# Mutational analysis of a nanobody against a sigma-70 region 4 domain-containing protein

The starting design is a 112-residue nanobody (VHH) that sits against a helical surface of the RNA polymerase sigma-70 region 4 domain-containing protein of Alloiococcus otitis ATCC 51267. All structures and binding effects described here are computed predictions, and none has been measured.

Target sequence: MTPREYFQQCLTLDHAVTEKQNQYELVKASILSASKISDVNVQSSPTRTHEDKLHRLFKLHDDVDKQVDELVDYKLKLSMEVNELSDDRYRMVLSERYFKGKTFEQIAQQHHYSVRWVRKLHEQALRAFEKLFPHKFMRTF

Starting design: EVQLVESGGGLVQAGGSLRLSCVASGINLRRNLLAWYRQPPGNERDWVATIGSSLTAYADSVKGRFTVSRDNAKNTLYLQMNSLEPEDTATYYCWDFNSNIWGQGTLVTVSS

A model of the two together, with the target as the first chain:
Amino acid sequence: MTPREYFQQCLTLDHAVTEKQNQYELVKASILSASKISDVNVQSSPTRTHEDKLHRLFKLHDDVDKQVDELVDYKLKLSMEVNELSDDRYRMVLSERYFKGKTFEQIAQQHHYSVRWVRKLHEQALRAFEKLFPHKFMRTF
Amino acid sequence: EVQLVESGGGLVQAGGSLRLSCVASGINLRRNLLAWYRQPPGNERDWVATIGSSLTAYADSVKGRFTVSRDNAKNTLYLQMNSLEPEDTATYYCWDFNSNIWGQGTLVTVSS
Repeated sequence: MTPREYFQQCLTLDHAVTEKQNQYELVKASILSASKISDVNVQSSPTRTHEDKLHRLFKLHDDVDKQVDELVDYKLKLSMEVNELSDDRYRMVLSERYFKGKTFEQIAQQHHYSVRWVRKLHEQALRAFEKLFPHKFMRTF
Repeated sequence: EVQLVESGGGLVQAGGSLRLSCVASGINLRRNLLAWYRQPPGNERDWVATIGSSLTAYADSVKGRFTVSRDNAKNTLYLQMNSLEPEDTATYYCWDFNSNIWGQGTLVTVSS
């Protein structure tokens, strides 16, 4: 695993949480619409379809909770490791990119850097991280 | 409006205990990495503790004495401070990593 892949996992987990939360909201909205129909005509819909949506909603809720737990604890682990980097610029670029999800363009604008410099700083930060934690990126034997 | 509000600070004797609270409004902290920082008089803010979901991390100066916790149902972050020392005197801030929002702080004074 490369240092870039190690950090990319934060973005992958964050995206997975967002996608699962979106699915949850869609199923929840579907149940709300069916409930409004039930208030007017209780006998109109297949009960099995409503129960299937409720089971899916509970499953999605549980999945979101598990994924949130994983995401936040992964960010904590990485933030402690990033804080061991001595260079403030390396800590900043890795935190903005991977913990706050900012693009290189957003980081450059916010910090008054060129995008080219932010990309270079990012590569330097990943290499510094690899040197600080060589055991994470070594072949297992 | 998004706000973090610290409370529970005060004057305490060395060896005593305090529990700080940080209540969020206008945001849900469930998905967020949360931290406590402190600023001793005339000094920079120092990191104290960070909490994820099940994992915690502490500055060496507070390990074994301080415990960070969270209550997601109350949208609240806690810091239990035991065996307080005069060096722990500071304004304590909670911080939400995701929104980059700080509370206004709560003063803790530890007398010898």

In the binder's CDR1, Arg30 forms salt bridges with target Asp65 and Asp69, Arg31 forms one with target Asp14, and Leu33 rests on target Lys75 and Leu76. In CDR2, the backbone of Ser53, Ser54 and Leu55 hydrogen-bonds to target Asp73. Binder Thr50 lies against target Leu76, while binder Ala57 and the framework residue Trp47 cover target Met80.

## Step 1: R31Y and F97I

Binder Arg31 pairs with target Asp14, hydrogen-bonds to its backbone and to Thr18, and touches Val17. Binder Phe97, in CDR3, only grazes target Lys100. My guess from the modelling is that R31Y with F97I weakens binding, and the pair is dropped.

Tyr31 trades the arginine's contacts for target Gln21 and Val68, while Ile97 stays marginal. The lost charge pair is a plausible cause, although the two mutations are not separated.

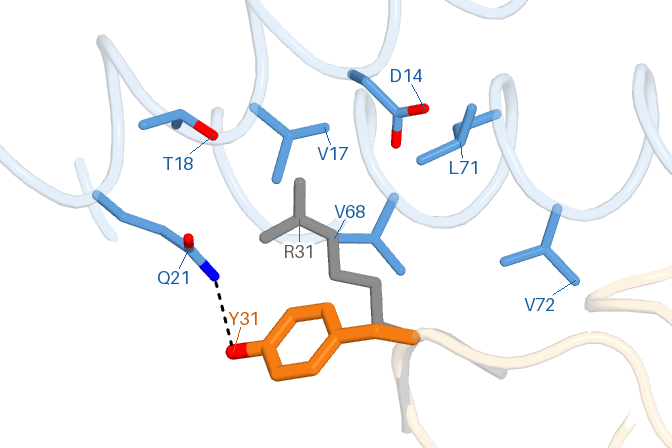
R31Y near target Asp14, Thr18 and Gln21, with the old side chain in gray, the new in orange and target residues in blue. The close-ups each come from a single predicted structure, whose polar contacts are dashed; the text goes by what most predictions agree on, which may be fewer bonds.

## Step 2: S54T and F97R

Binder Ser54 hydrogen-bonds to target Asp73 through both backbone and side chain, and Phe97 lies at the fringe of target Lys100. S54T with F97R is likely a wash, so the starting design remains the running best.

Thr54 keeps a hydroxyl and both bonds. Arg97 hydrogen-bonds to target Ser95 and leans on Phe99, with no evident net benefit.

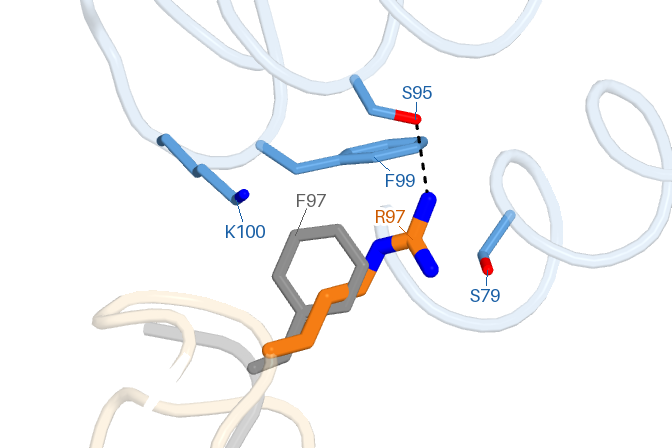
F97R beside target Ser79, Ser95, Phe99 and Lys100.

## Step 3: S54R

Binder Ser54, with its two hydrogen bonds to target Asp73, now becomes arginine. Binding with S54R is predicted to improve, and the variant becomes the running best.

Arg54 retains the backbone bond and exchanges the hydroxyl bond for a salt bridge with target Asp69. A long, positive side chain probably suits this acidic stretch of helix.

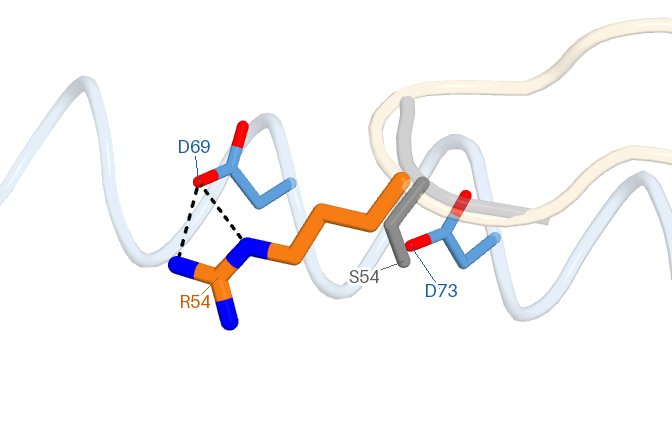
S54R with target Asp69 and Asp73.

## Step 4: R30F and T56R

Binder Arg30 bridges target Asp65 and Asp69, bonds to the Asp65 backbone and touches Val68, whereas binder Thr56 hardly reaches target Leu76. With R30F and T56R on the binder, predicted affinity falls far below that of the running best, and both are discarded.

The variant cannot be placed reliably on the target. Removing a charge that serves two aspartates is the likelier cause, but T56R may contribute.

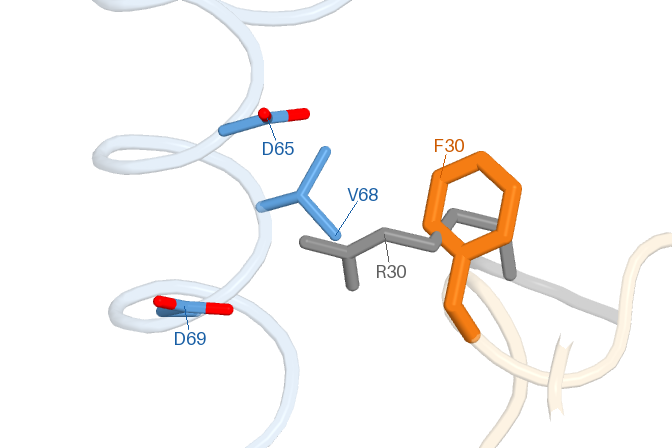
R30F with target Asp65, Val68 and Asp69.

## Step 5: F97M

In the running best, binder Phe97 rests against target Phe99. If F97M is made, binding to the target is likely to be poorer, so it is not adopted here.

Met97 touches target Ser79 as well as Phe99. Binder Arg30 and Arg31 gain packing against target Asp65 and Val68 respectively, but Arg31 loses its bond to the target Asp14 backbone. These mixed changes do not clearly explain the decline.

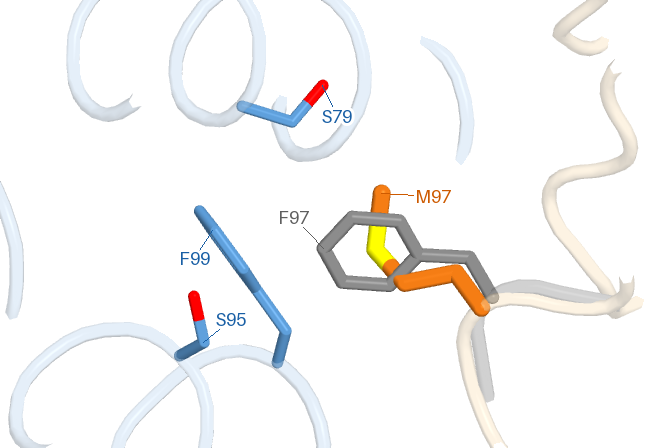
F97M beside target Ser79, Ser95 and Phe99.

## Step 6: N32I

Binder Asn32, in CDR1, makes only glancing contact with target Val72. N32I is likely a large setback and is rejected.

Ile32 is just as peripheral, yet binder Arg30 loses its salt bridge to target Asp69 and Arg31 its bond to the target Asp14 backbone. Asparagine may help shape the loop that presents both arginines.

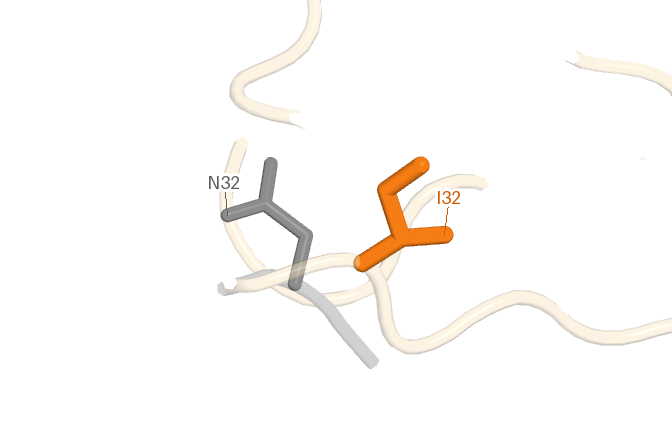
N32I, with no target residue near enough to be drawn.

## Step 7: T56S

Binder Thr56 sits at the margin of target Leu76, and serine removes its methyl group. My expectation is that T56S weakens binding, so threonine stays.

Ser56 keeps the same faint contact, and the interface offers no explanation for the loss.

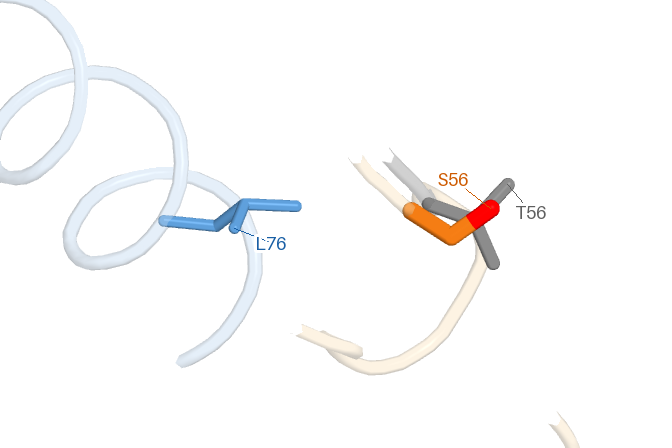
T56S next to target Leu76.

## Step 8: I51P and N100H

Binder Ile51 brushes target Leu76, and binder Asn100, in CDR3, brushes target Lys100. Binding with I51P and N100H is predicted to worsen sharply, and neither is kept.

His100 settles against the lysine, but Pro51 has no stable contact. Binder Arg30 loses its salt bridge to target Asp65, Arg31 its bond to the target Asp14 backbone, and Leu55 its backbone bond to target Asp73. Proline restricts the backbone and lacks an amide hydrogen, so it may distort the entry to CDR2, though its effect is not isolated.

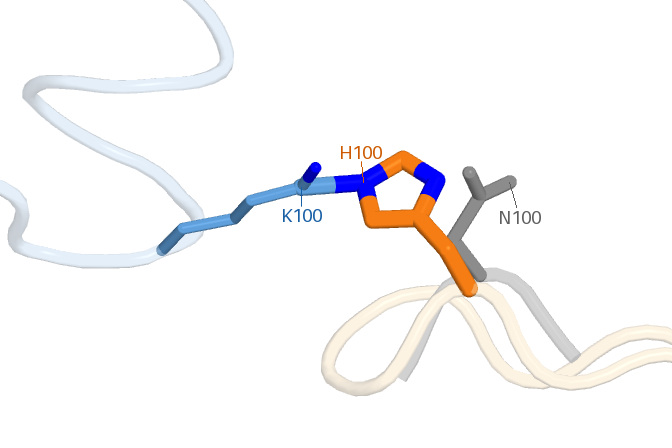
Binder mutation N100H beside target Lys100.

## Step 9: G52V

Binder Gly52 lies in light contact with target Val72, Asp73 and Leu76. With G52V on the binder, computed affinity is greatly decreased relative to the running best, which stands.

No dependable binding pose emerges. There is probably no room for a branched side chain where CDR2 approaches the helix.

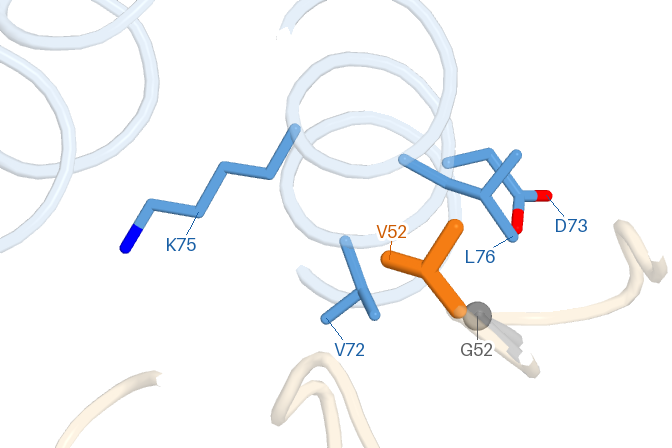
The G52V variant laid onto the earlier design's pose, with target Val72, Asp73, Lys75 and Leu76.

## Step 10: F97S

Serine replaces the ring of binder Phe97, which lies on target Phe99. If F97S is made, predicted binding is comparable, and the running best is unchanged.

Ser97 only skims target Lys100, while binder Arg31 gains contact with target Val68. The ring seems to contribute little, or its loss is offset elsewhere.

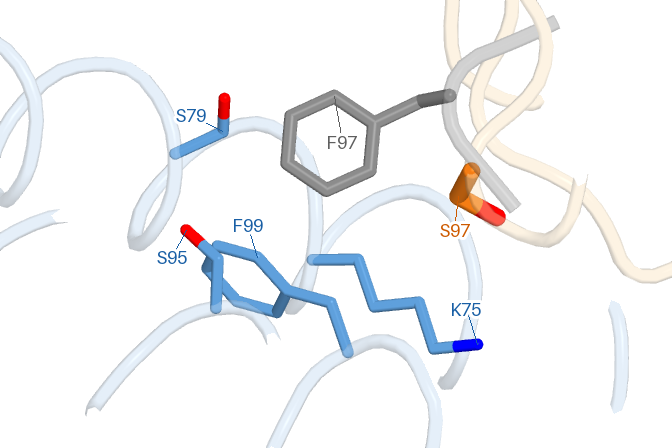
F97S with target Lys75, Ser79, Ser95 and Phe99.

## Step 11: S53A

Binder Ser53 touches and hydrogen-bonds to target Asp69, and its backbone bonds to Asp73. My guess is that S53A weakens predicted binding, and it is set aside.

Ala53 preserves the packing and the backbone bond, and binder Arg31 gains contact with target Val68. Alanine may be a poor bargain because it still takes up space beside the carboxylate while offering it no hydrogen bond.

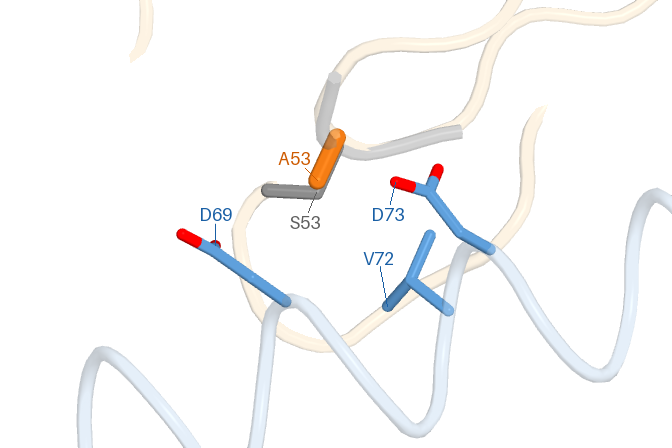
S53A with target Asp69, Val72 and Asp73.

## Step 12: L55I

Binder Leu55 lies against target Asp73 and Leu76, with a backbone bond to the aspartate. L55I is likely neutral and is not carried forward.

Ile55 touches both residues but lacks the backbone bond, suggesting that this one bond can be spared.

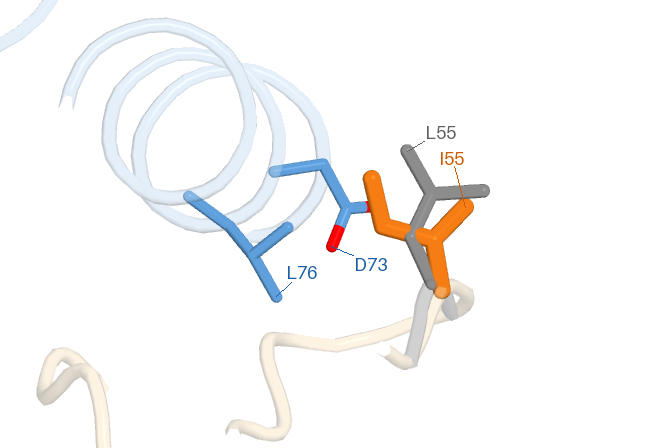
L55I against target Asp73 and Leu76.

## Step 13: N100D

Binder Asn100, which scarcely meets target Lys100, becomes aspartate. Modelled binding with N100D improves, and the mutation joins S54R in the running best.

Asp100 lies against the lysine and forms a salt bridge with it. Since the side chain hardly changes in size, the gain probably comes from the complementary charge.

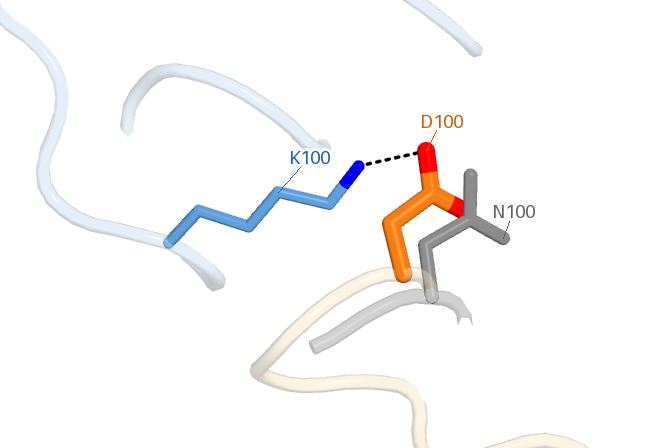
Binder mutation N100D beside target Lys100.

## Step 14: S53G and F97M

Binder Ser53 engages target Asp69 with its side chain and Asp73 with its backbone, while binder Phe97 rests on target Phe99. With S53G and F97M, predicted affinity is increased relative to the running best, and both are carried forward.

Gly53 keeps only the backbone bond, and Met97 spans target Ser79 and Phe99. F97M alone was unfavorable in an earlier background, but S53G is never tested alone, so the credit belongs to the pair. Glycine may allow a backbone fit that alanine cannot, compensating for the missing hydroxyl.

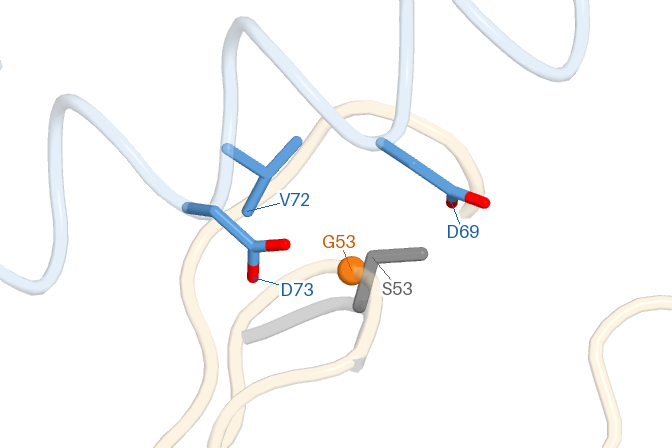
S53G with target Asp69, Val72 and Asp73.

## Step 15: M97Y

Binder Met97 contacts target Ser79 and Phe99. If M97Y is made, binding is expected to be comparable, so methionine remains.

Tyr97 keeps only the Ser79 contact, which again suggests that contact with target Phe99 is dispensable.

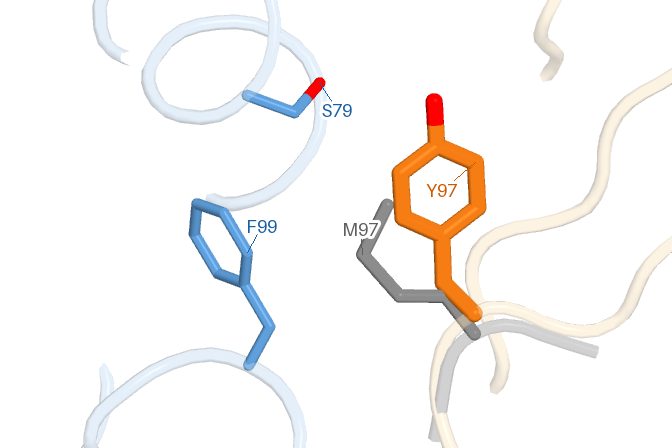
M97Y beside target Ser79 and Phe99.

## Step 16: G52L

Leucine replaces binder Gly52, which skirts target Val72, Asp73 and Leu76. I expect G52L to weaken binding severely, and glycine is retained.

The nanobody adopts a different pose, with Leu52 against target Leu13, Glu70 and Tyr74. As with valine, the added bulk probably cannot fit the original arrangement.

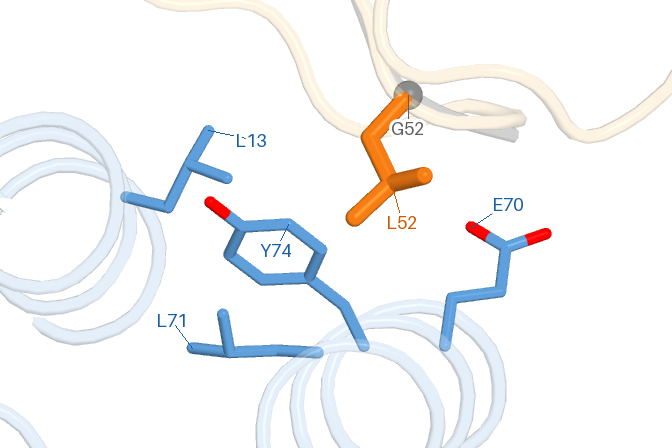
G52L with the old binder laid onto the new pose, near target Leu13, Glu70, Leu71 and Tyr74.

## Step 17: L55D and N98D

Binder Leu55 touches target Asp73 and bonds to it through the backbone. Binder Asn98 lies loosely by target Lys75, Phe99 and Lys100. L55D with N98D is likely a wash, and the running best stands.

Asp98 forms a salt bridge with target Lys75. Asp55 keeps the leucine's contacts but brings a like charge close to target Asp73. Attraction and repulsion may cancel, although neither mutation is examined separately.

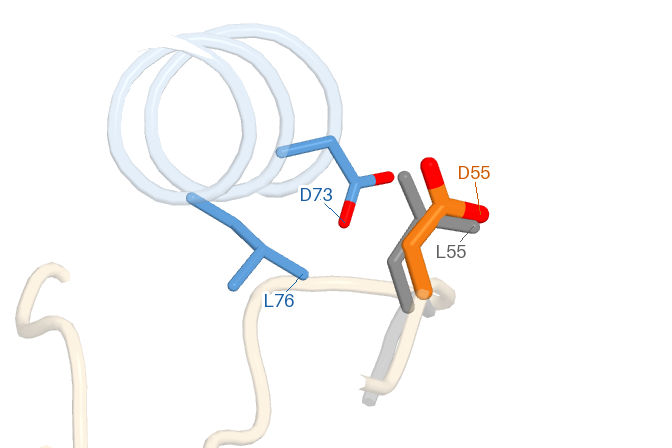
L55D with target Asp73 and Leu76.

## Step 18: N98F and D100K

Binder Asn98 borders target Lys75, Phe99 and Lys100, while binder Asp100 pairs with target Lys100 despite the nearby negative charge of Glu96. Binding with N98F and D100K is predicted to worsen greatly, and both are rejected.

No reliable pose is found. Reversing the charge opposite a lysine probably turns attraction into repulsion, and the bulk of Phe98 may add to the damage.

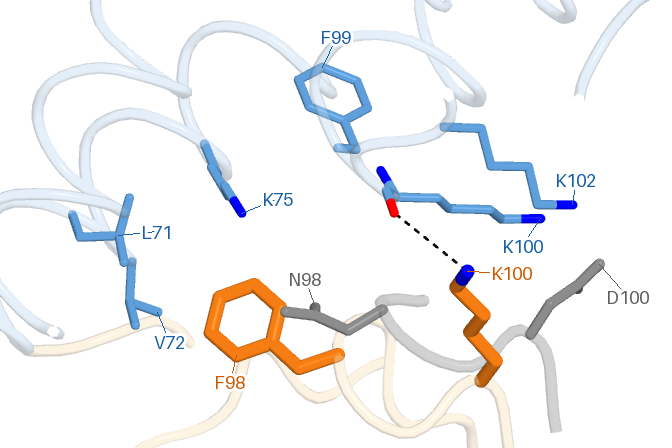
N98F and D100K with target Lys75, Phe99, Lys100 and Lys102.

## The resulting design and the target's preferences

The best design overall arises in step 14 and carries S53G, S54R, F97M and N100D. It is predicted to bind far better than the starting design, with a confidently modelled interface.

Final design: EVQLVESGGGLVQAGGSLRLSCVASGINLRRNLLAWYRQPPGNERDWVATIGGRLTAYADSVKGRFTVSRDNAKNTLYLQMNSLEPEDTATYYCWDMNSDIWGQGTLVTVSS

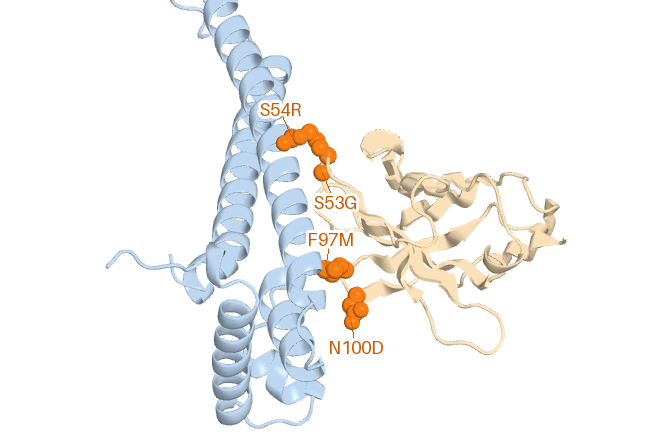
The final complex, with the target in pale blue, the binder in pale orange and side chains that differ from the start as orange spheres.

The predictions favor a binder that matches the target's charges locally. Arginines at binder positions 30, 31 and 54 meet target Asp14, Asp65 and Asp69, while aspartate at binder position 100 meets target Lys100. The backbone of binder residues 53 to 55 holds target Asp73. Binder Leu33, Trp47, Thr50 and Ala57 supply largely nonpolar packing over target Val72, Leu76 and Met80, although alternatives there are untested.

Binder positions 55 and 97 accept several side chains, and glycine at 53 with methionine at 97 is favored as a pair. The predictions disfavor bulk at Gly52, alanine at 53, and the mutations N32I and T56S, even though Asn32 and Thr56 make little contact. Variants that remove a CDR1 arginine, put proline at 51 or put lysine at 100 also fare poorly, each alongside a second mutation, so these changes are best avoided.